# Side-chain requirements of a minibinder against a saccharopine dehydrogenase related protein

The target was a saccharopine dehydrogenase related protein from *Fructilactobacillus fructivorans*. Its site was a largely helical surface, rich in acidic side chains interspersed with lysines and hydrophobic residues.

Target sequence: MKNILLLGKTQAEQMVFNYFNSKNEFKVHEITTGDFTQEQTYRGHLKDVDVIVSFLGPLDVDLDMEALFSVIYSGRLNPTRIIFLSAAGIDKEVDGELDYPGVDDVSEFLKQQQYAIKVIDESEIPYTIFRLVNVVNTKHNDGHTIEEGQPVPVGNVSHETIAHFVIDAIVNGSFKNQSQALIEERSERKE

Starting minibinder, 64 residues: RRFFFFDREYALRVFVRYFKKNGEKFYAFFGVDSRELTDEEIYEILNDYWDENGGLDELLEVLR

Modelled complex:
Amino acid sequence: MKNILLLGKTQAEQMVFNYFNSKNEFKVHEITTGDFTQEQTYRGHLKDVDVIVSFLGPLDVDLDMEALFSVIYSGRLNPTRIIFLSAAGIDKEVDGELDYPGVDDVSEFLKQQQYAIKVIDESEIPYTIFRLVNVVNTKHNDGHTIEEGQPVPVGNVSHETIAHFVIDAIVNGSFKNQSQALIEERSERKE
Amino acid sequence: RRFFFFDREYALRVFVRYFKKNGEKFYAFFGVDSRELTDEEIYEILNDYWDENGGLDELLEVLR
Repeated sequence: MKNILLLGKTQAEQMVFNYFNSKNEFKVHEITTGDFTQEQTYRGHLKDVDVIVSFLGPLDVDLDMEALFSVIYSGRLNPTRIIFLSAAGIDKEVDGELDYPGVDDVSEFLKQQQYAIKVIDESEIPYTIFRLVNVVNTKHNDGHTIEEGQPVPVGNVSHETIAHFVIDAIVNGSFKNQSQALIEERSERKE
Repeated sequence: RRFFFFDREYALRVFVRYFKKNGEKFYAFFGVDSRELTDEEIYEILNDYWDENGGLDELLEVLR
């Protein structure tokens, strides 16, 4: 039985929760409230957890990961995967400007994301990073991934597509120790 | 177990923010309550520690 912990409350998080909550071979829990920069928010929730998925943000994800990993280390815990929803643009890979809702200082926001990823990388726990372009409510096209080191166009990704790739990473073990941008195919046909 | 930082200035500012929220850890190691210090004073203490120790990793291992 794979034990899954979801952090935060987004539409994608709820889709992932509903998917696994309907399956007998998985146990899914969530933390959707509290101060995620504080260790006490995580205490008592991490025992026997195999997979942690962070939907946290937009701001303070650097402190969130510091607090989470402090509890993981002091509790001598061994999750087999950390999945972290981040932002495209963290490596200057986007050829244009994305929208970052709730963010006044984009440079600071991207640094917080980069730091959170470094915390995860240094943990030696297997990880998956999904770098998100503009998040939209409605899926219009199929999604795909773009490997680390490749340019990322300005584009959209729906909550449904995000949930799909998170589920794939958990069920099939996909994207182990990878950073992938998530984006839906562009609709460039003229009619 | 180890935290690496790509930018020393940014890493120090992250730990200023961290210790403002976790002042009991700061007191346990440095003997002063971070709630009684300005951000600049905490930064200077951490920056001096970094100069003497080559980073913050050993500090964090002791505190965790």

Initially, the binder's first helix lay against target Leu63, Glu66 and Tyr115, with binder Arg17 reaching target Asp60, Asp62 and Glu108. Each mutant was compared with the parent, meaning the best design at that point. All structures and binding effects were computed, not measured, and may be mistaken.

## 1. Arg1Tyr

Arg1Tyr, at the binder's N-terminus, was predicted to diminish binding. The arginine had only grazed target Tyr73, and the mutant could not be placed reliably on the target. So marginal a contact did not explain the loss, and the parent was kept.

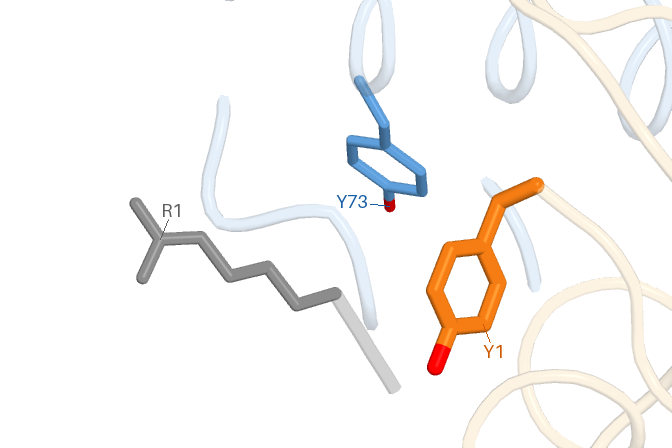
Arg1Tyr overlaid on the parent's pose near target Tyr73, with the old side chain gray, the new one orange and the target's residues blue. Each close-up shows one of several predicted models, with close polar atoms joined by dashes; the description keeps to bonds found in a majority of the models.

## 2. Tyr10Gln and Phe15Arg

Together, Tyr10Gln and Phe15Arg in the first helix were computed to be unfavorable and were dropped. Binder Tyr10 had hydrogen-bonded to target Asp62 and the Gln112 backbone while lying against Lys111 and Tyr115; binder Phe15 had rested on target Glu66. No dependable pose emerged. Losing two aromatic surfaces was a plausible cause, although their contributions could not be separated.

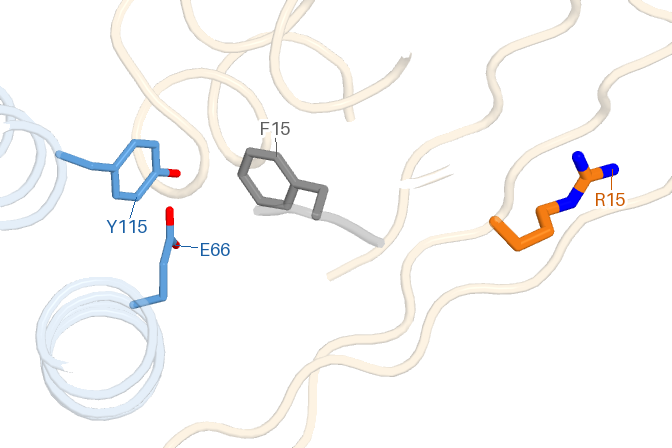
Phe15Arg overlaid on the parent's pose, with target Glu66 and Tyr115.

## 3. Arg2Asn

Predicted binding was reduced by Arg2Asn in the N-terminal loop, so the arginine stayed. It had made only glancing contact with target Glu122, and the mutant's placement was uncertain. Removing a positive charge may have weakened attraction to the acidic surface.

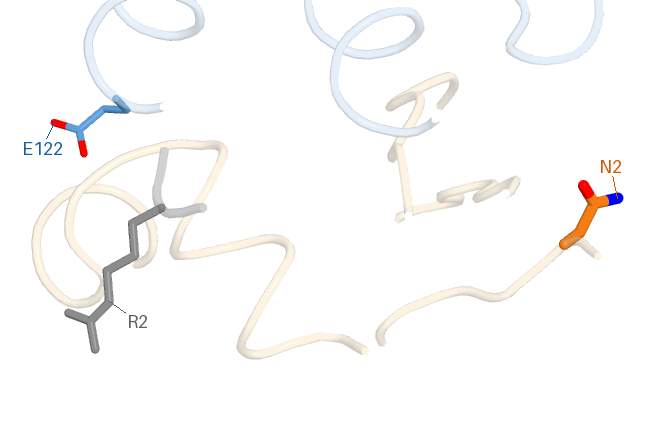
Arg2Asn overlaid on the parent's pose, with target Glu122.

## 4. Phe26Leu and Leu56Phe

Phe26Leu in the second helix, combined with Leu56Phe in a loop, was predicted to boost binding, and this mutant became the parent. Neither position touched the target consistently before or after, yet the binder shifted on the site. Exchanging the two hydrophobic side chains may have altered its internal packing.

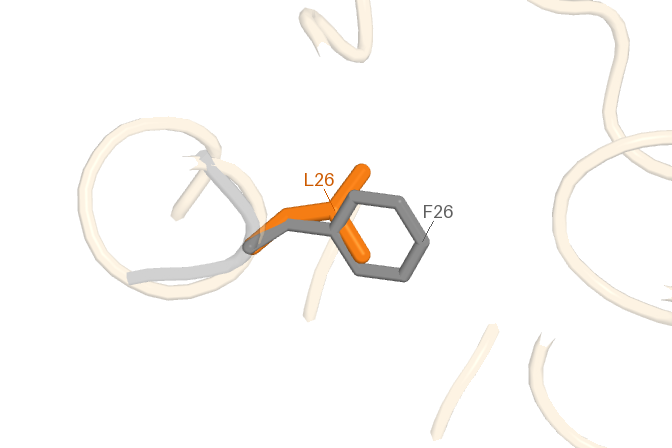
Phe26Leu, with the earlier binder overlaid on the mutant's pose.

## 5. Arg17Val

Arg17Val in the first helix was expected to hurt binding severely and was rejected. The arginine had formed salt bridges with target Asp60, Asp62 and Glu108 and leaned on Leu63 and Gln112. Short, uncharged valine cannot form such bridges, which probably explained why the mutant lacked a credible pose.

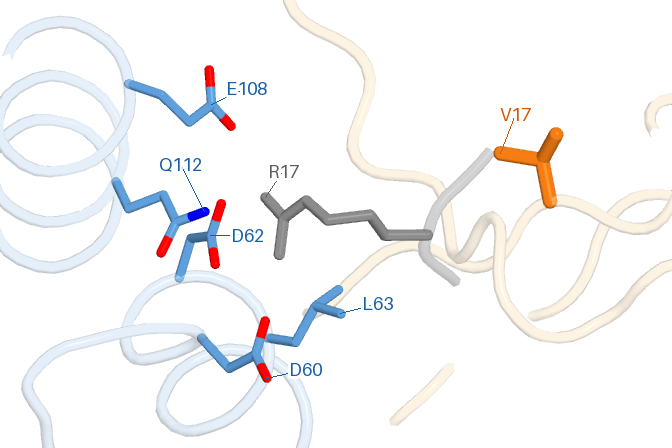
Arg17Val overlaid on the parent's pose, with target Asp60, Asp62, Leu63, Glu108 and Gln112.

## 6. Tyr10Phe and Lys21Asn

The first-helix pair Tyr10Phe and Lys21Asn was predicted to be strongly deleterious, leaving the parent in place. Binder Tyr10 had hydrogen-bonded to target Asp62 and contacted Lys111 and Tyr115, while binder Lys21 had lain against target Thr37. The mutant's position was unresolved. The missing hydroxyl, the loss of lysine's reach and charge, or both could have been responsible.

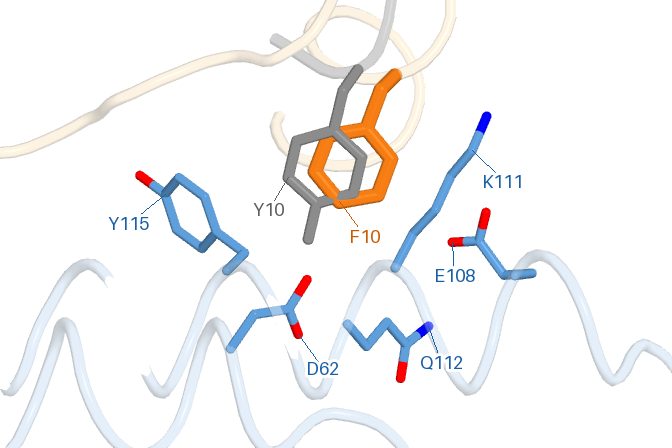
Tyr10Phe with target Asp62, Glu108, Lys111, Gln112 and Tyr115.

## 7. Arg17Lys

With Arg17Lys, predicted binding was reduced, and arginine was retained. Lysine preserved the salt bridges to target Asp60 and Asp62 and the packing against Leu63, but lost Glu108 and Gln112. The milder penalty relative to valine suggested that charge supplied part of arginine's value, and its longer, forked side chain supplied more.

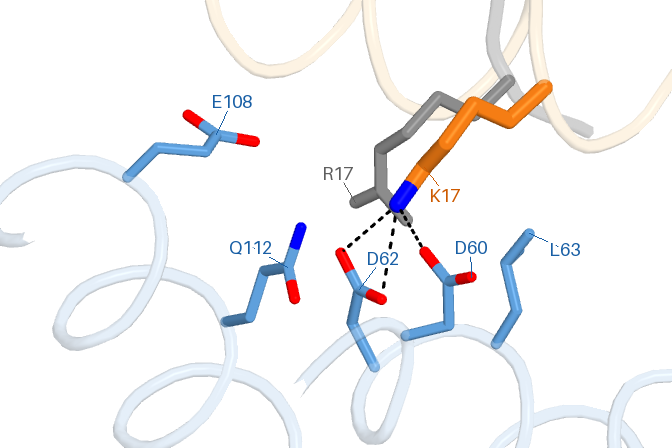
Arg17Lys with target Asp60, Asp62, Leu63, Glu108 and Gln112.

## 8. Leu63Phe

Leu63Phe, in the binder's C-terminal loop, was computed to be highly favorable and was carried forward. Leucine had made no lasting target contact, and phenylalanine merely brushed target Ser74, but the pose changed. Binder Phe4 moved from target Glu122 to Gln114 and Ile117, and binder Val14 met target Tyr115. Meanwhile, binder Phe3 left target Glu66, and binder Tyr10 lost its hydrogen bond to target Asp62. The benefit therefore seemed indirect, perhaps arising from better seating of hydrophobic groups elsewhere.

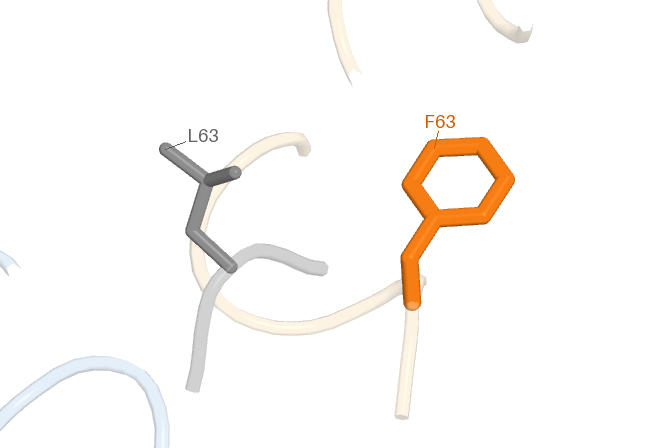
Leu63Phe, with the earlier binder overlaid on the mutant's pose.

## 9. Leu60Phe

Predicted binding was improved by Leu60Phe in the same loop, which entered the parent. A hydrogen bond from the binder's backbone to target Ser70 gave way to packing against that serine, and binder Arg64 lost contact with target Ser74. The broader ring may have covered this part of the target helix more effectively.

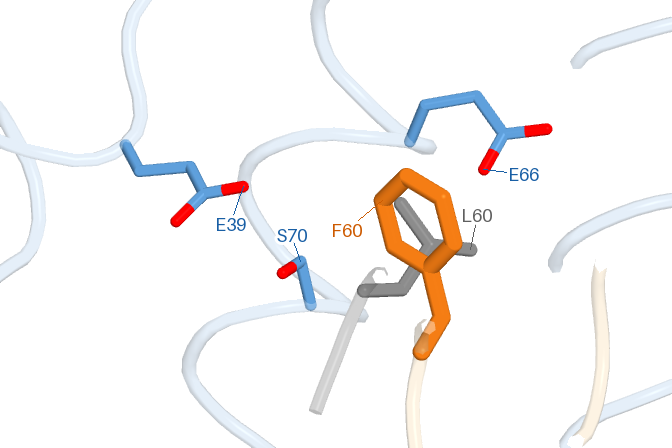
Leu60Phe with target Glu39, Glu66 and Ser70.

## 10. Glu9Asp

Glu9Asp in the first helix was predicted to be neutral and was not adopted. Neither acid engaged the target steadily, consistent with tolerance of a shorter side chain of the same charge. A new contact between binder Glu61 and target Ser74 brought no evident advantage.

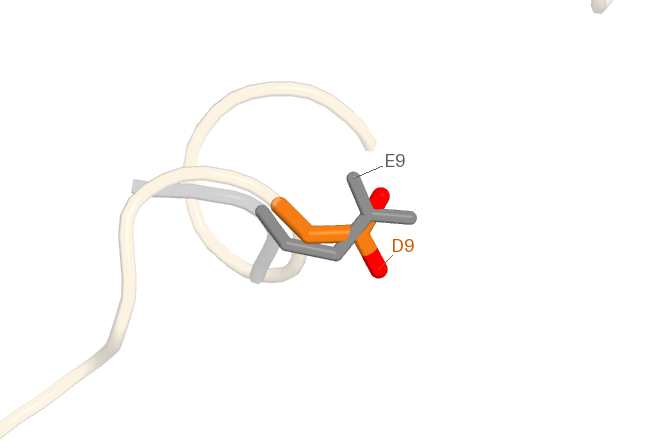
Close-up of Glu9Asp in the binder.

## 11. Leu26Phe

The reversion Leu26Phe was predicted to diminish binding sharply, so leucine remained. Neither residue made persistent target contact. Elsewhere, binder Tyr10 switched its hydrogen bond from target Glu108 to Asp62, and binder Tyr18 lost its packing against target Glu39. Binder Arg13 gained a salt bridge to target Glu108 but approached the like-charged Lys111. Extra bulk in the second helix may have disturbed how the first was presented.

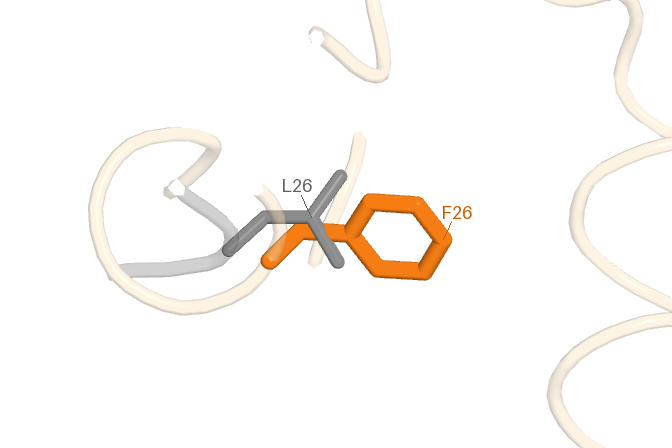
Close-up of Leu26Phe in the binder.

## 12. Ala11Leu

Ala11Leu in the first helix was computed to be very unfavorable and was discarded. Leucine pressed against target Tyr115, which alanine had scarcely reached, and binder Arg2 and Asp7 gained salt bridges to target Glu148 and Lys111, respectively. However, binder Tyr10 traded target Glu108 for Asp62, while binder Phe15 and Tyr18 lost their respective packing against target Glu66 and Glu39. The larger side chain may have acted as a wedge beneath the helix.

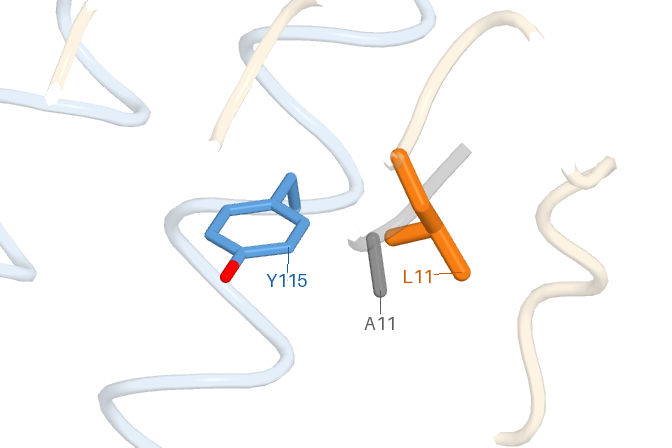
Ala11Leu with target Tyr115.

## 13. Phe56Leu

Predicted binding was greatly reduced by the loop reversion Phe56Leu, and phenylalanine was kept. Neither side chain held a target contact. Hydrogen bonds from binder Tyr10 to target Glu108 and from the binder's Lys21 backbone to target Gln38 disappeared, and binder Glu24 drew near the similarly charged target Glu39. The two reversions thus indicated that both Leu26 and Phe56 mattered in this parent, presumably by shaping its fold.

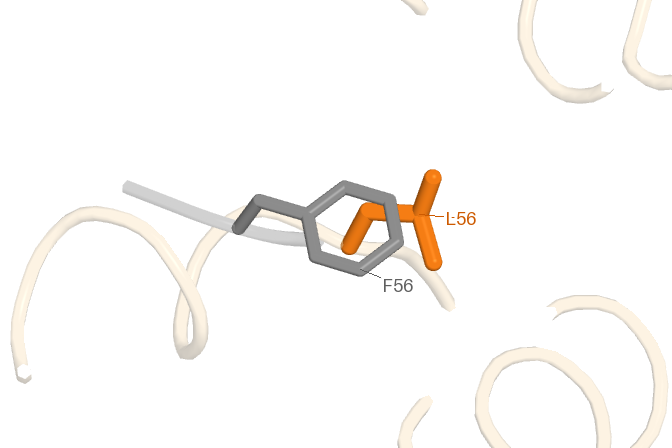
Close-up of Phe56Leu in the binder.

## 14. Glu9Asp and Ala11Leu

Combining Glu9Asp with Ala11Leu was expected to hurt binding, and the parent stood. Binder position 9 still lacked a steady partner, while Leu11 again pressed on target Tyr115. Most changes seen with Ala11Leu alone recurred, except the loss of binder Tyr18's packing against target Glu39. That difference may have accounted for the smaller penalty.

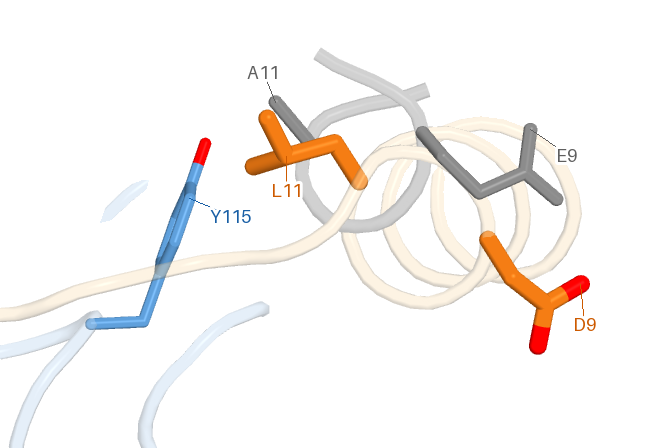
Ala11Leu and Glu9Asp with target Tyr115.

## 15. Tyr10Glu and Lys21Arg

The mutant carrying Tyr10Glu and Lys21Arg had markedly reduced predicted binding and was set aside. Glutamate kept contact with target Tyr115 and formed a salt bridge with Lys118, but gave up tyrosine's contacts with Glu108 and Lys111. Arginine retained target Thr37 and Gln38 and added Leu63, but lost lysine's salt bridge to Asp35.

As the binder shifted, its Arg13 and Arg17 gained salt bridges to target Glu108, but its Phe4 left target Gln114 and Ile117, and its Phe6 also left Gln114. New ion pairs apparently failed to replace aromatic packing, though neither mutation could be blamed individually.

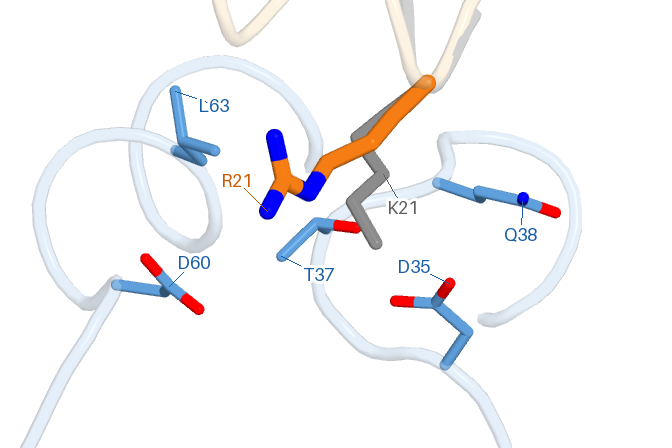
Lys21Arg with target Asp35, Thr37, Gln38, Asp60 and Leu63.

## 16. Gly23Pro

Gly23Pro in the second helix was predicted to be deleterious and was not retained. Neither residue had a stable target contact, but the pose moved: binder Phe4 left target Gln114 and Ile117, binder Tyr10 moved its hydrogen bond from target Glu108 to Asp62, and binder Asp7 paired with target Lys111. Proline may have restricted a backbone conformation that glycine allowed.

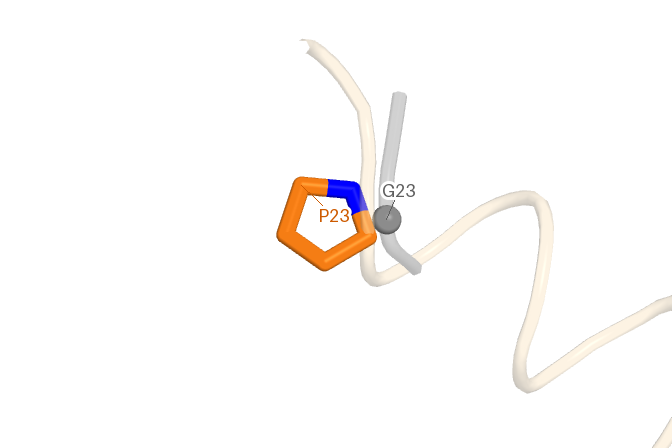
Gly23Pro, with the earlier binder overlaid on the mutant's pose.

## The preferred design and the target's requirements

The best design carried Phe26Leu, Leu56Phe, Leu60Phe and Leu63Phe. Its predicted binding was greatly improved over the start, and its interface was modelled with confidence.

Final sequence: RRFFFFDREYALRVFVRYFKKNGEKLYAFFGVDSRELTDEEIYEILNDYWDENGGFDELFEVFR

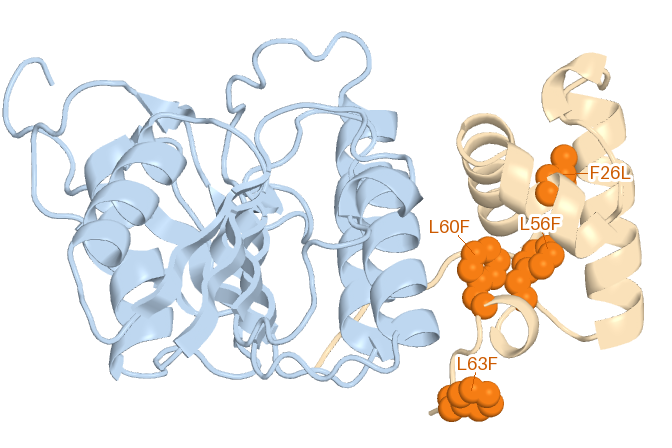
The final complex, with the target pale blue, the binder pale orange and side chains that differ from the start as orange spheres.

The predictions favored a first helix combining positive charge with aromatic packing. Binder Arg17, facing target Asp60 and Asp62, was preferred to lysine and especially valine. Binder Tyr10 offered a ring to target Lys111 and Tyr115 and a hydrogen bond to Glu108, binder Phe15 covered target Glu66, and binder Lys21 paired with target Asp35, although these three were altered only in double mutants. Binder Phe4 and Phe6 around target Gln114, and binder Tyr18, Asn22 and Lys25 around target Glu39, extended the modelled interface but were never varied.

Beyond that helix, the predictions favored binder Phe60 against target Ser70, supported by Leu26, Phe56 and Phe63, which had little or no direct contact. They disfavored replacing the binder's N-terminal arginines with tyrosine at position 1 or asparagine at position 2, enlarging Ala11 to leucine, and placing proline at position 23.